Engineer: The target is a homeodomain phBC6A51-type domain-containing protein.

Target sequence: MAAKPDRSRLSVEQENAIDLLIQGRTDRETAESVGVTRQTVCEWRLKNMEFREALNLRRRELWDGQTERLRGLVSKAVDVLEGGLQAEDPRLQQAAAVHILKAVSLYGTPREPQTGFLASMPED

Starting binder sequence: GPVEFTPANLARILDVLERAIRIHAAGDPDPLVEFLRTLDELEATADALERAIRRYRRRERRRRGLSR

The predicted pose of the binder on its target:
């Protein structure tokens, strides 16, 4: 970078506050952690355009990453249920079979045989 | 105590999965914290039940070995 633009529009306290808010901390908890008042954090969330934009960007990024995580966890959950089908106990087999049918119903039926349950999740 | 391989625990994993899917399908990032927590719960539940299935299979193998 020929010139390092001083484009940091947020203070360290504001960046730390975003990290805490994304993790689910309240305005009060966040304020205590970064050394400001709860009212200051509230004003950042409601009135500071750069703070709001950064917070929303981080929330979207985390949401998109968690979408991919969900795809993996669905596959894992189905594998666990399939393990129940292999049990010799008829009650466990029946419970697993019912739950697999419900899981498939939640995602719909795949349109192509080579794609499994997870491949039918929307990406766009 | 440890999670066991039971019909109730199989139902729990489906309940958590359904909740995660509903949150995701809504497409609203406002419940991000709930989404994260639900995915954590799903992962933990699946891991615990996977371990329970392995224990169940070991007990079944021993029982069959004794009955042969």
């Amino acid at each position: 970078m020929a010139a390092k633009p001083d484009r940091s529009r947020l203070s360290v306290e504001q960046e730390n506050a975003i990290d805490l808010l994304i993790q689910g901390r309240t305005d009060r908890e966040t304020a205590e952690s970064v050394g400001v008042t709860r009212q200051t954090v509230c004003e950042w969330r409601l009135k500071n355009m750069e703070f709001r934009e950064a917070l929303n960007l981080r929330r979207r990024e985390l949401w998109d990453g968690q979408t991919e995580r969900l795809r993996g966890l669905v596959s894992k959950a189905v594998d666990v249920l399939e393990g129940g089908l292999q049990a010799e106990d008829p009650r466990l087999q029946q419970a697993a079979a019912v739950h697999i049918l419900k899981a498939v119903s939640l995602y719909g039926t795949p349109r192509e045989p080579q794609t499994g349950f997870l491949a039918s999740m929307p990406e766009d | 105590g440890p999670v066991e391989f039971t019909p109730a625990n199989l139902a729990r994993i489906l309940d958590v999965l359904e909740r995660a899917i509903r949150i995701h399908a809504a497409g609203d990032p406002d419940p991000l914290v709930e989404f994260l927590r639900t995915l954590d719960e799903l992962e933990a539940t699946a891991d615990a039940l996977e371990r329970a299935i392995r224990r169940y299979r070991r007990r079944e193998r021993r029982r069959r070995g004794l009955s042969r």

Analyst: Every structure and outcome here is a computed prediction, with no binding measurements behind it.

Engineer: In the binder's second helix, Leu39 lies against target Gln66, Arg69, Leu70 and Leu73. Will leucine 39 to tryptophan let the binder engage the target more strongly?

Analyst: No, far less strongly, according to the prediction. No reliable bound arrangement emerges, so we keep the starting design. The double ring is probably too bulky for the space leucine fills.

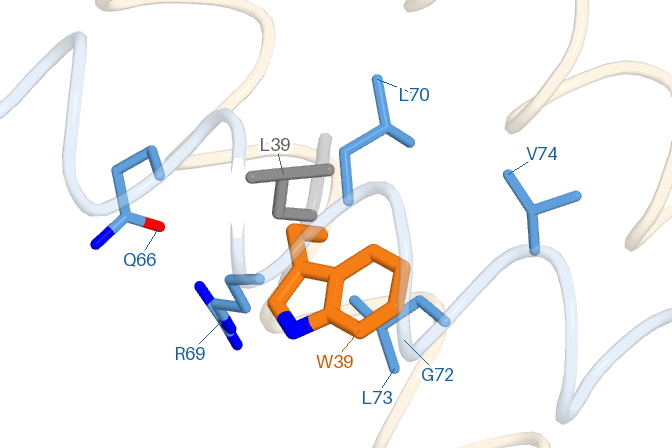
Leucine 39 to tryptophan overlaid on the earlier pose, with the old side chain gray, the new one orange, and target residues including Gln66, Arg69, Leu70 and Leu73 blue. Throughout, dashed lines are the polar contacts of just the one model drawn; the text goes by what most predictions agree on, which may be fewer bonds.

Engineer: What happens to affinity when leucine 39 to tyrosine is introduced among those same target residues?

Analyst: Predicted affinity falls steeply, again without a dependable complex, and Leu39 stays. Taken together, the two aromatic substitutions suggest that this site needs a compact aliphatic side chain.

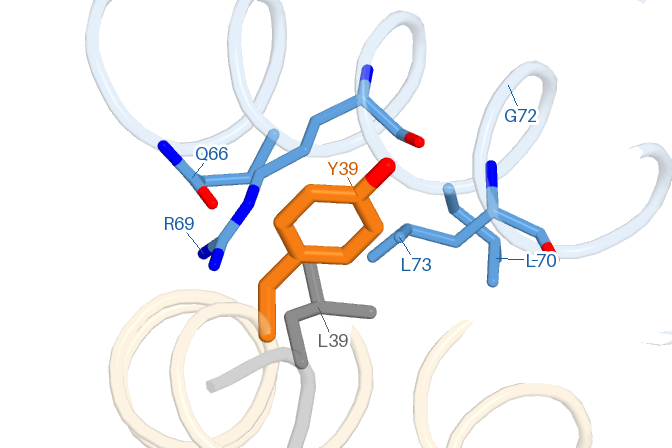
Leucine 39 to tyrosine, overlaid on the earlier pose beside target Gln66, Arg69, Leu70 and Leu73.

Engineer: One turn along, binder Glu43 forms a salt bridge with target Arg69 and touches Leu73. Any binding benefit from glutamate 43 to tyrosine?

Analyst: None. It's a large predicted liability, so Glu43 stays. The binder can't be placed with confidence. Tyrosine removes the charge that pairs with arginine and adds a rigid ring, and either could be responsible.

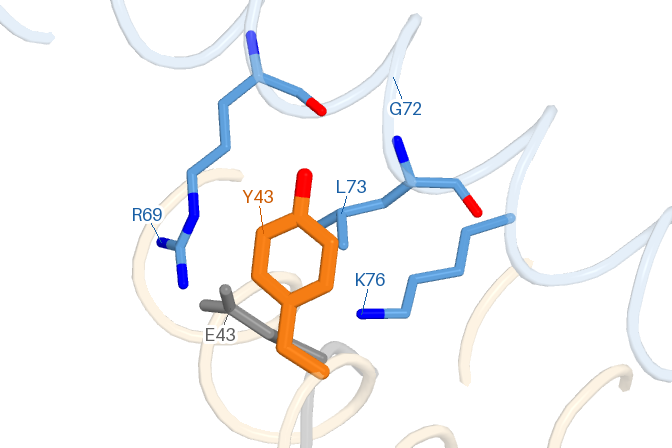
Glutamate 43 to tyrosine, overlaid on the earlier pose near target Arg69, Leu73 and Lys76.

Engineer: Binder Leu36, also in the second helix, meets target Leu62 and Gln66. Suppose I introduce leucine 36 to valine. What happens to binding?

Analyst: Predicted binding increases, making this variant the incumbent, the design that later mutations build on. Val36 keeps the contact with Gln66 and lets go of Leu62. A shorter side chain may settle more easily here, though the contacts alone don't explain the gain.

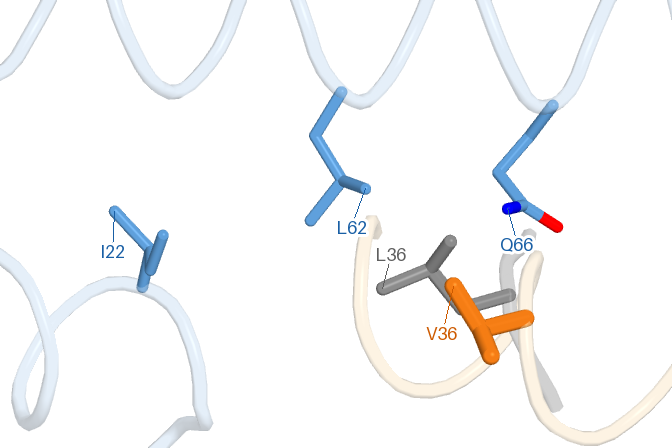
Leucine 36 to valine, with target Ile22, Leu62 and Gln66.

Engineer: Asp30, in the loop between the binder's helices, paired with target Arg59 at the start but has no steady partner in the incumbent. Give a verdict on aspartate 30 to serine: tighter, looser, or same binding?

Analyst: Tighter, as modelled, and the mutation is carried forward. Ser30 has no steady partner either. Contacts shift elsewhere: for example, binder Leu10 picks up target His99 while binder Ala11 loses it. Any effect is probably indirect, perhaps through the loop's shape.

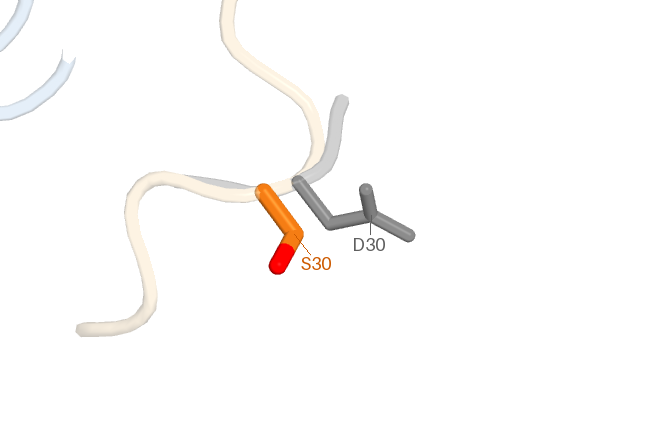
Aspartate 30 to serine, with no target residue near enough to draw.

Engineer: Leu49, in the binder's second helix, rests on target Val80. Will leucine 49 to aspartate make the binder engage more strongly?

Analyst: No, it is predicted to engage far less strongly, with no trustworthy pose. The incumbent stands. Pressing a charge against valine would likely cost aspartate its surrounding water and offer no polar partner in return.

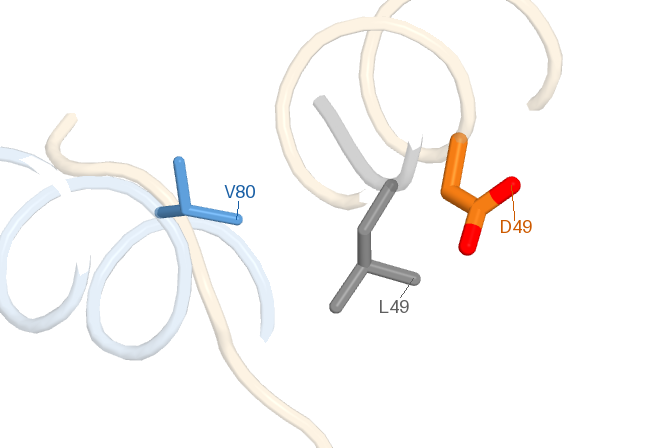
Leucine 49 to aspartate, overlaid on the earlier pose at target Val80.

Engineer: Nearby, binder Asp47 makes a salt bridge with target Lys76. What happens to affinity with aspartate 47 to glutamate?

Analyst: Computed affinity holds steady, so Asp47 stays. Glu47 only grazes Lys76, while binder Ile13 and Leu17 regain contact with target Val80 and Val74, respectively. The bridge may contribute little, or shifts elsewhere may offset its loss.

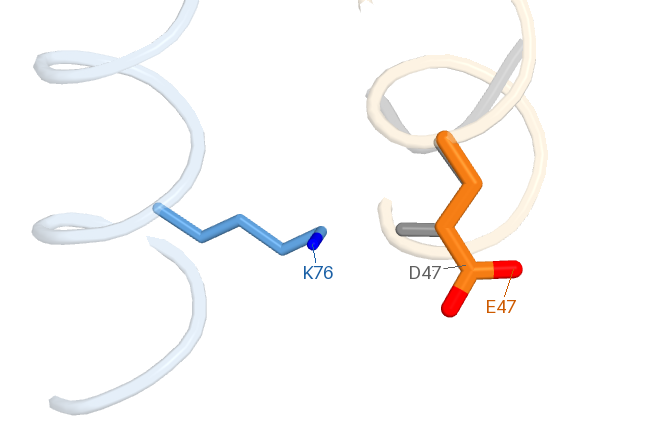
Aspartate 47 to glutamate, with target Lys76.

Engineer: In the binder's first helix, Leu14 contacts target His99, Lys102 and Ala103. Any binding benefit from leucine 14 to glycine?

Analyst: Yes, a predicted benefit, and Gly14 joins the incumbent. It hardly reaches His99, but among other shifts, binder Pro7, Leu10 and Ile13 gain contacts with target Arg91, Leu92 and Val80, respectively. Glycine usually destabilizes a helix, so removing the bulk may let this one seat well enough to outweigh that cost.

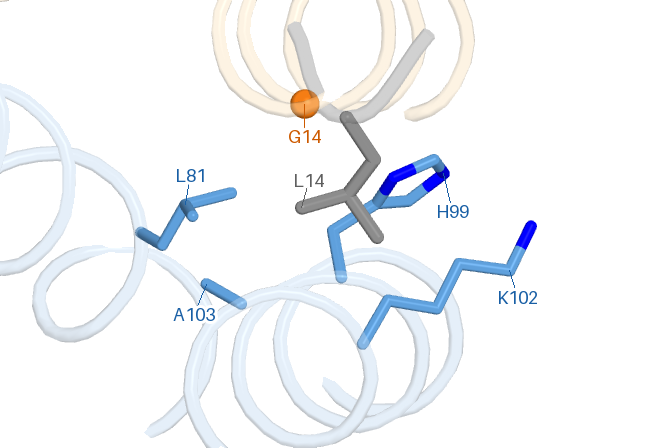
Leucine 14 to glycine, with target Leu81, His99, Lys102 and Ala103.

Engineer: Phe35, early in the binder's second helix, sits against target Trp63, Gln66 and Leu70. If I introduce phenylalanine 35 to serine, what happens to binding?

Analyst: Predicted binding decreases sharply, and the binder's placement becomes uncertain. We keep Phe35. A small polar serine presumably can't cover the tryptophan and leucine as a broad hydrophobic ring does.

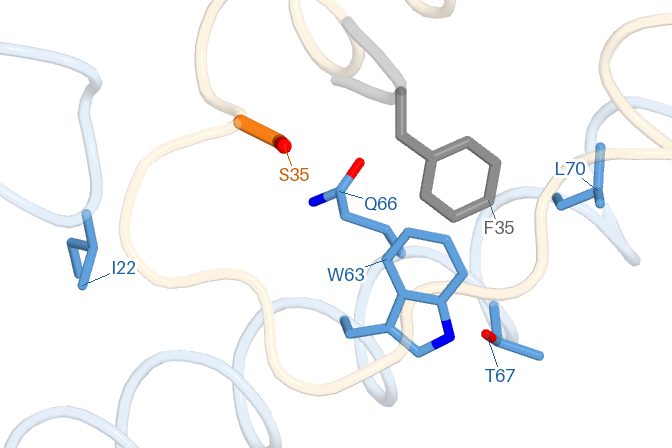
Phenylalanine 35 to serine, overlaid on the earlier pose near target Trp63, Gln66 and Leu70.

Engineer: Back to binder Gly14, which just brushes target His99. Your verdict on glycine 14 to alanine: tighter, looser, or the same?

Analyst: The same in the prediction, so Gly14 remains. Ala14 rests against His99, while a few contacts elsewhere drop away, including binder Leu10 with target Leu92. This step suggests that the advantage over leucine comes from being small and doesn't require glycine itself.

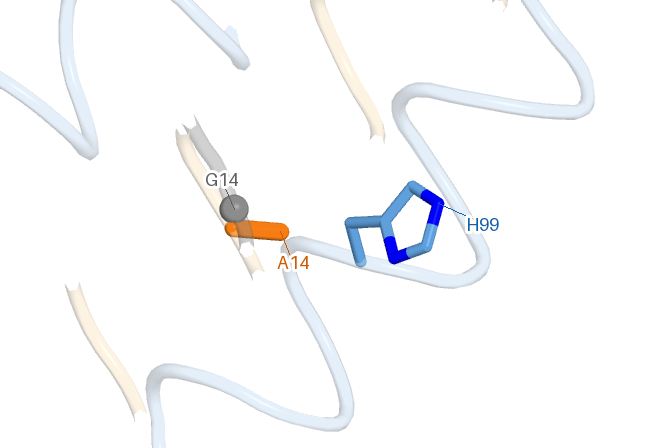
Glycine 14 to alanine, with target His99.

Engineer: Val33, near the start of the binder's second helix, touches target Gln23 and Gly24. Will valine 33 to alanine let it engage more strongly?

Analyst: No, about as strongly, by the prediction, and the incumbent is unchanged. Ala33 only skims target Ile22, Gln23 and Gly24. Loosening that contact costs nothing evident, so the patch is probably peripheral.

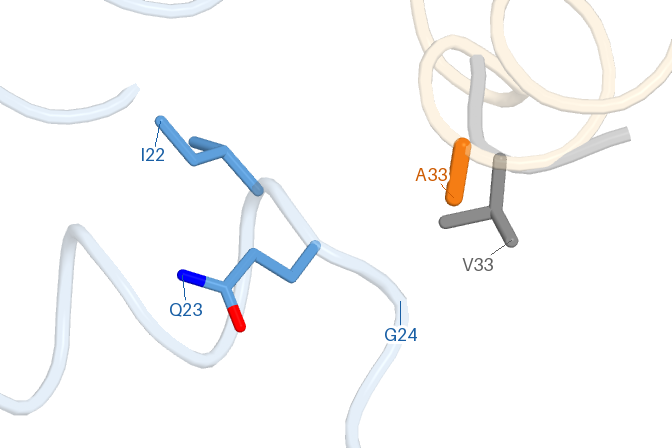
Valine 33 to alanine, with target Ile22, Gln23 and Gly24.

Engineer: Leu10, in the binder's first helix, nestles among target Leu81, Leu92 and Ala95. What happens to affinity when leucine 10 to tyrosine goes in?

Analyst: Predicted affinity falls, so Leu10 stays. Tyr10 hydrogen-bonds to the backbone of target Val80 and Gly84 and contacts Leu81, Gly84, Ala95 and Ala96. However, both this position and binder Tyr56 lose target Leu92. The new hydrogen bonds may not repay the cost of burying a hydroxyl and disturbing the hydrophobic fit.

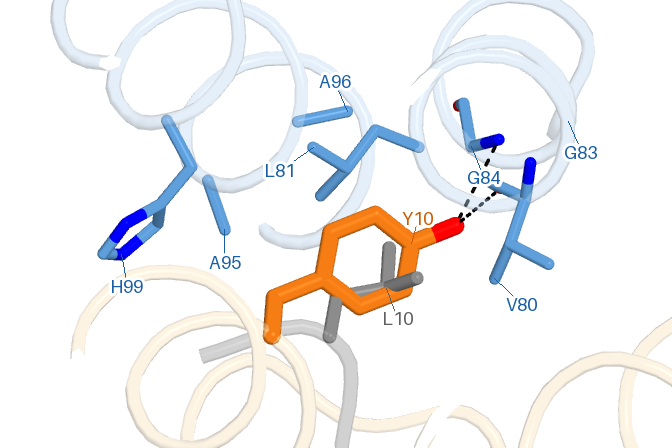
Leucine 10 to tyrosine, with target residues including Val80, Leu81, Gly84 and Ala95.

Engineer: Asp28, in the binder's connecting loop, makes only glancing contact with target Trp63. Any binding benefit from aspartate 28 to arginine?

Analyst: No benefit and no harm are predicted, and we keep Asp28. Arg28 is just as marginal at Trp63. Binder Pro29 loses that tryptophan, while binder Leu17 gains target Ala103. Charge seems to matter little at this position.

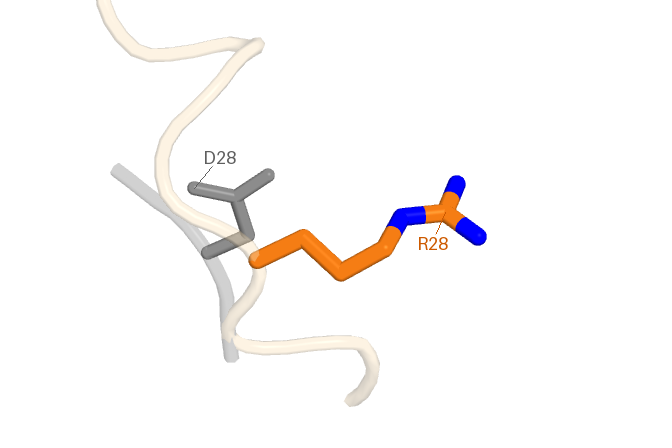
Aspartate 28 to arginine, with no target residue close enough to show.

Engineer: This step has two mutations. Binder Ile13, in the first helix, contacts target Ala77, Val80 and Leu81, and binder Pro31, in the loop, leans on target Trp63. Suppose I introduce isoleucine 13 to leucine and proline 31 to arginine. What happens to binding?

Analyst: Modelled binding increases, and both enter the incumbent. Leu13 keeps the same three partners, while Arg31 scarcely meets Trp63. Binder Leu17 gains target Ala103 and binder Phe35 gains target Thr67, though binder His24 loses its Trp63 contact and its hydrogen bond to Thr67. Leucine may suit the helix better, or replacing proline may relax the loop, but neither mutation can be credited alone.

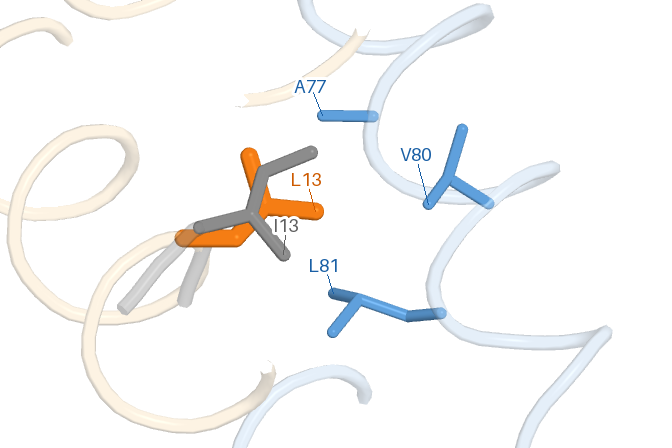
Isoleucine 13 to leucine, with target Ala77, Val80 and Leu81.

Engineer: Leu32, at the head of the binder's second helix, lies against target Arg59, Leu62 and Trp63. Give a verdict on leucine 32 to asparagine: tighter, looser, or the same?

Analyst: Much looser, as predicted, so Leu32 stays. The binder shifts its pose, and Asn32 ends up by target Leu92, on a different part of the surface. Binder Phe35 also loses target Thr67. Leucine likely provides a hydrophobic anchor that a polar amide can't replace.

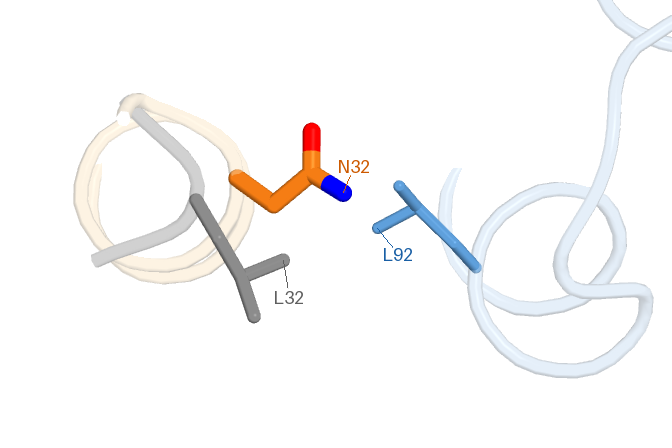
Leucine 32 to asparagine near target Leu92, with the old binder overlaid on the new pose.

Engineer: Glu18, in the binder's first helix, touches target Leu106. Will glutamate 18 to glutamine let the binder engage more strongly?

Analyst: No, it is expected to engage about as strongly, and the incumbent holds. Gln18 contacts target Lys102 as well as Leu106. Glutamine is similar in size but neutral, so the negative charge appears dispensable.

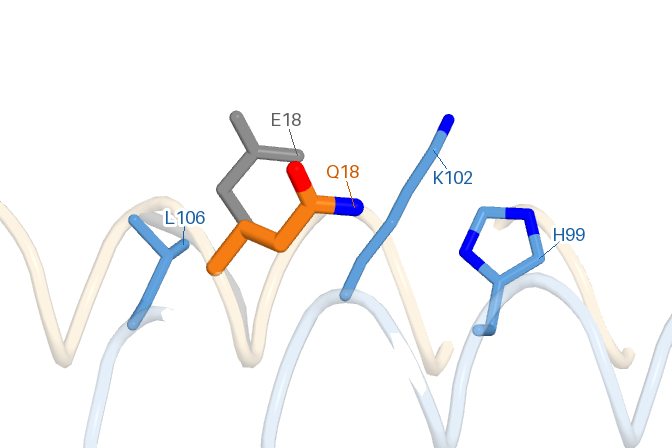
Glutamate 18 to glutamine, with target His99, Lys102 and Leu106.

Engineer: Thr6, in the binder's opening loop, grazes target Leu92, and Arg37, in its second helix, has no lasting target contact. What happens to affinity with threonine 6 to serine plus arginine 37 to lysine?

Analyst: Predicted affinity holds steady, and neither is kept. Ser6 still only grazes Leu92, and Lys37 finds no regular partner. Both are conservative swaps at positions that hardly meet the target, which probably explains the result.

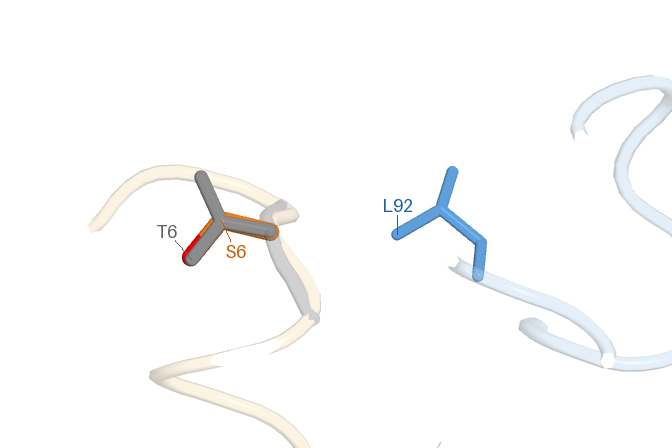
Threonine 6 to serine, with target Leu92.

Engineer: Returning to binder Glu18, against target Leu106, is there any binding benefit from glutamate 18 to alanine?

Analyst: No benefit, no harm in the prediction, so Glu18 remains. Ala18 touches target Lys102 instead of Leu106. That lysine gains a salt bridge with binder Asp15 but also comes close to the like charge of binder Arg22. With glutamate, glutamine and alanine all comparable, neither charge nor length seems essential here.

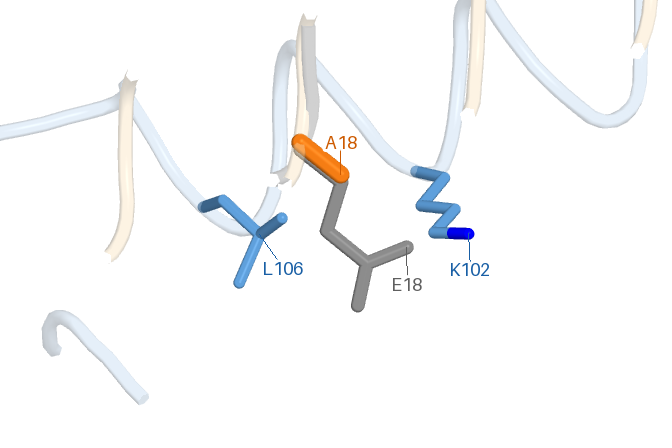
Glutamate 18 to alanine, with target Lys102 and Leu106.

Engineer: His24, late in the binder's first helix, contacts target Thr67 and Leu70. If I introduce histidine 24 to leucine, what happens to binding?

Analyst: Computed binding stays put, and His24 is retained. Leu24 meets the same two residues. Histidine's hydrogen bond to Thr67 is already absent in the incumbent, so it may mainly be filling space, which leucine can also do.

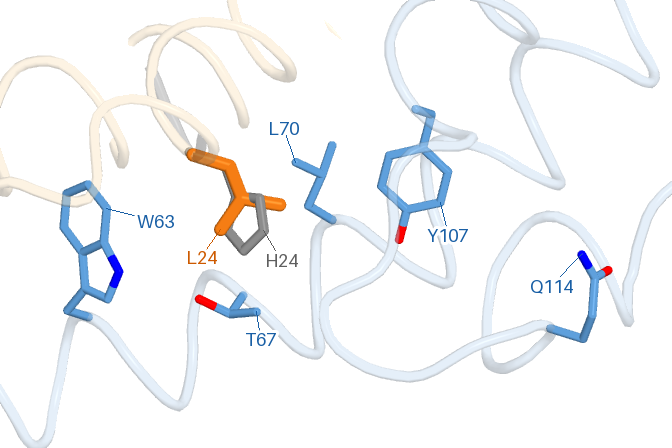
Histidine 24 to leucine, with target residues including Trp63, Thr67, Leu70 and Tyr107.

Engineer: Which design comes out best overall?

Analyst: The one combining leucine 36 to valine, aspartate 30 to serine, leucine 14 to glycine, isoleucine 13 to leucine and proline 31 to arginine. The predictions rank it far above the start and model its interface with confidence.

Final binder sequence: GPVEFTPANLARLGDVLERAIRIHAAGDPSRLVEFVRTLDELEATADALERAIRRYRRRERRRRGLSR

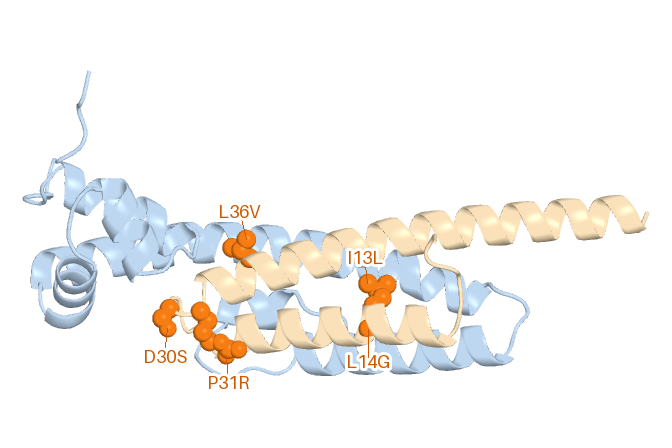
The whole final complex, with the target pale blue, the binder pale orange, and side chains that differ from the start as orange spheres.

Engineer: So what does this target want from a binder?

Analyst: The predictions favor two helices presenting closely fitted hydrophobic side chains. On the second, binder Leu32 and Phe35 cover the area around target Trp63, binder Leu39 fits beside target Leu70 and Leu73, and binder Leu49 meets target Val80. Glutamate at binder position 43, paired with target Arg69, is much preferred to tyrosine. On the first helix, binder Leu10 suits the patch around target Leu81 and Leu92.

They also favor less bulk at two binder positions, with valine at 36 and glycine or alanine at 14, along with serine at 30 in the loop. Leu13 and Arg31 are supported only as a pair. Binder positions 6, 18, 24, 28, 33, 37 and 47 tolerate the substitutions tried, without a predicted gain.

The predictions argue against polar or charged replacements at binder positions 32, 35 and 49, and against large aromatic rings at 10, 39 and 43, even where a ring brings new hydrogen bonds.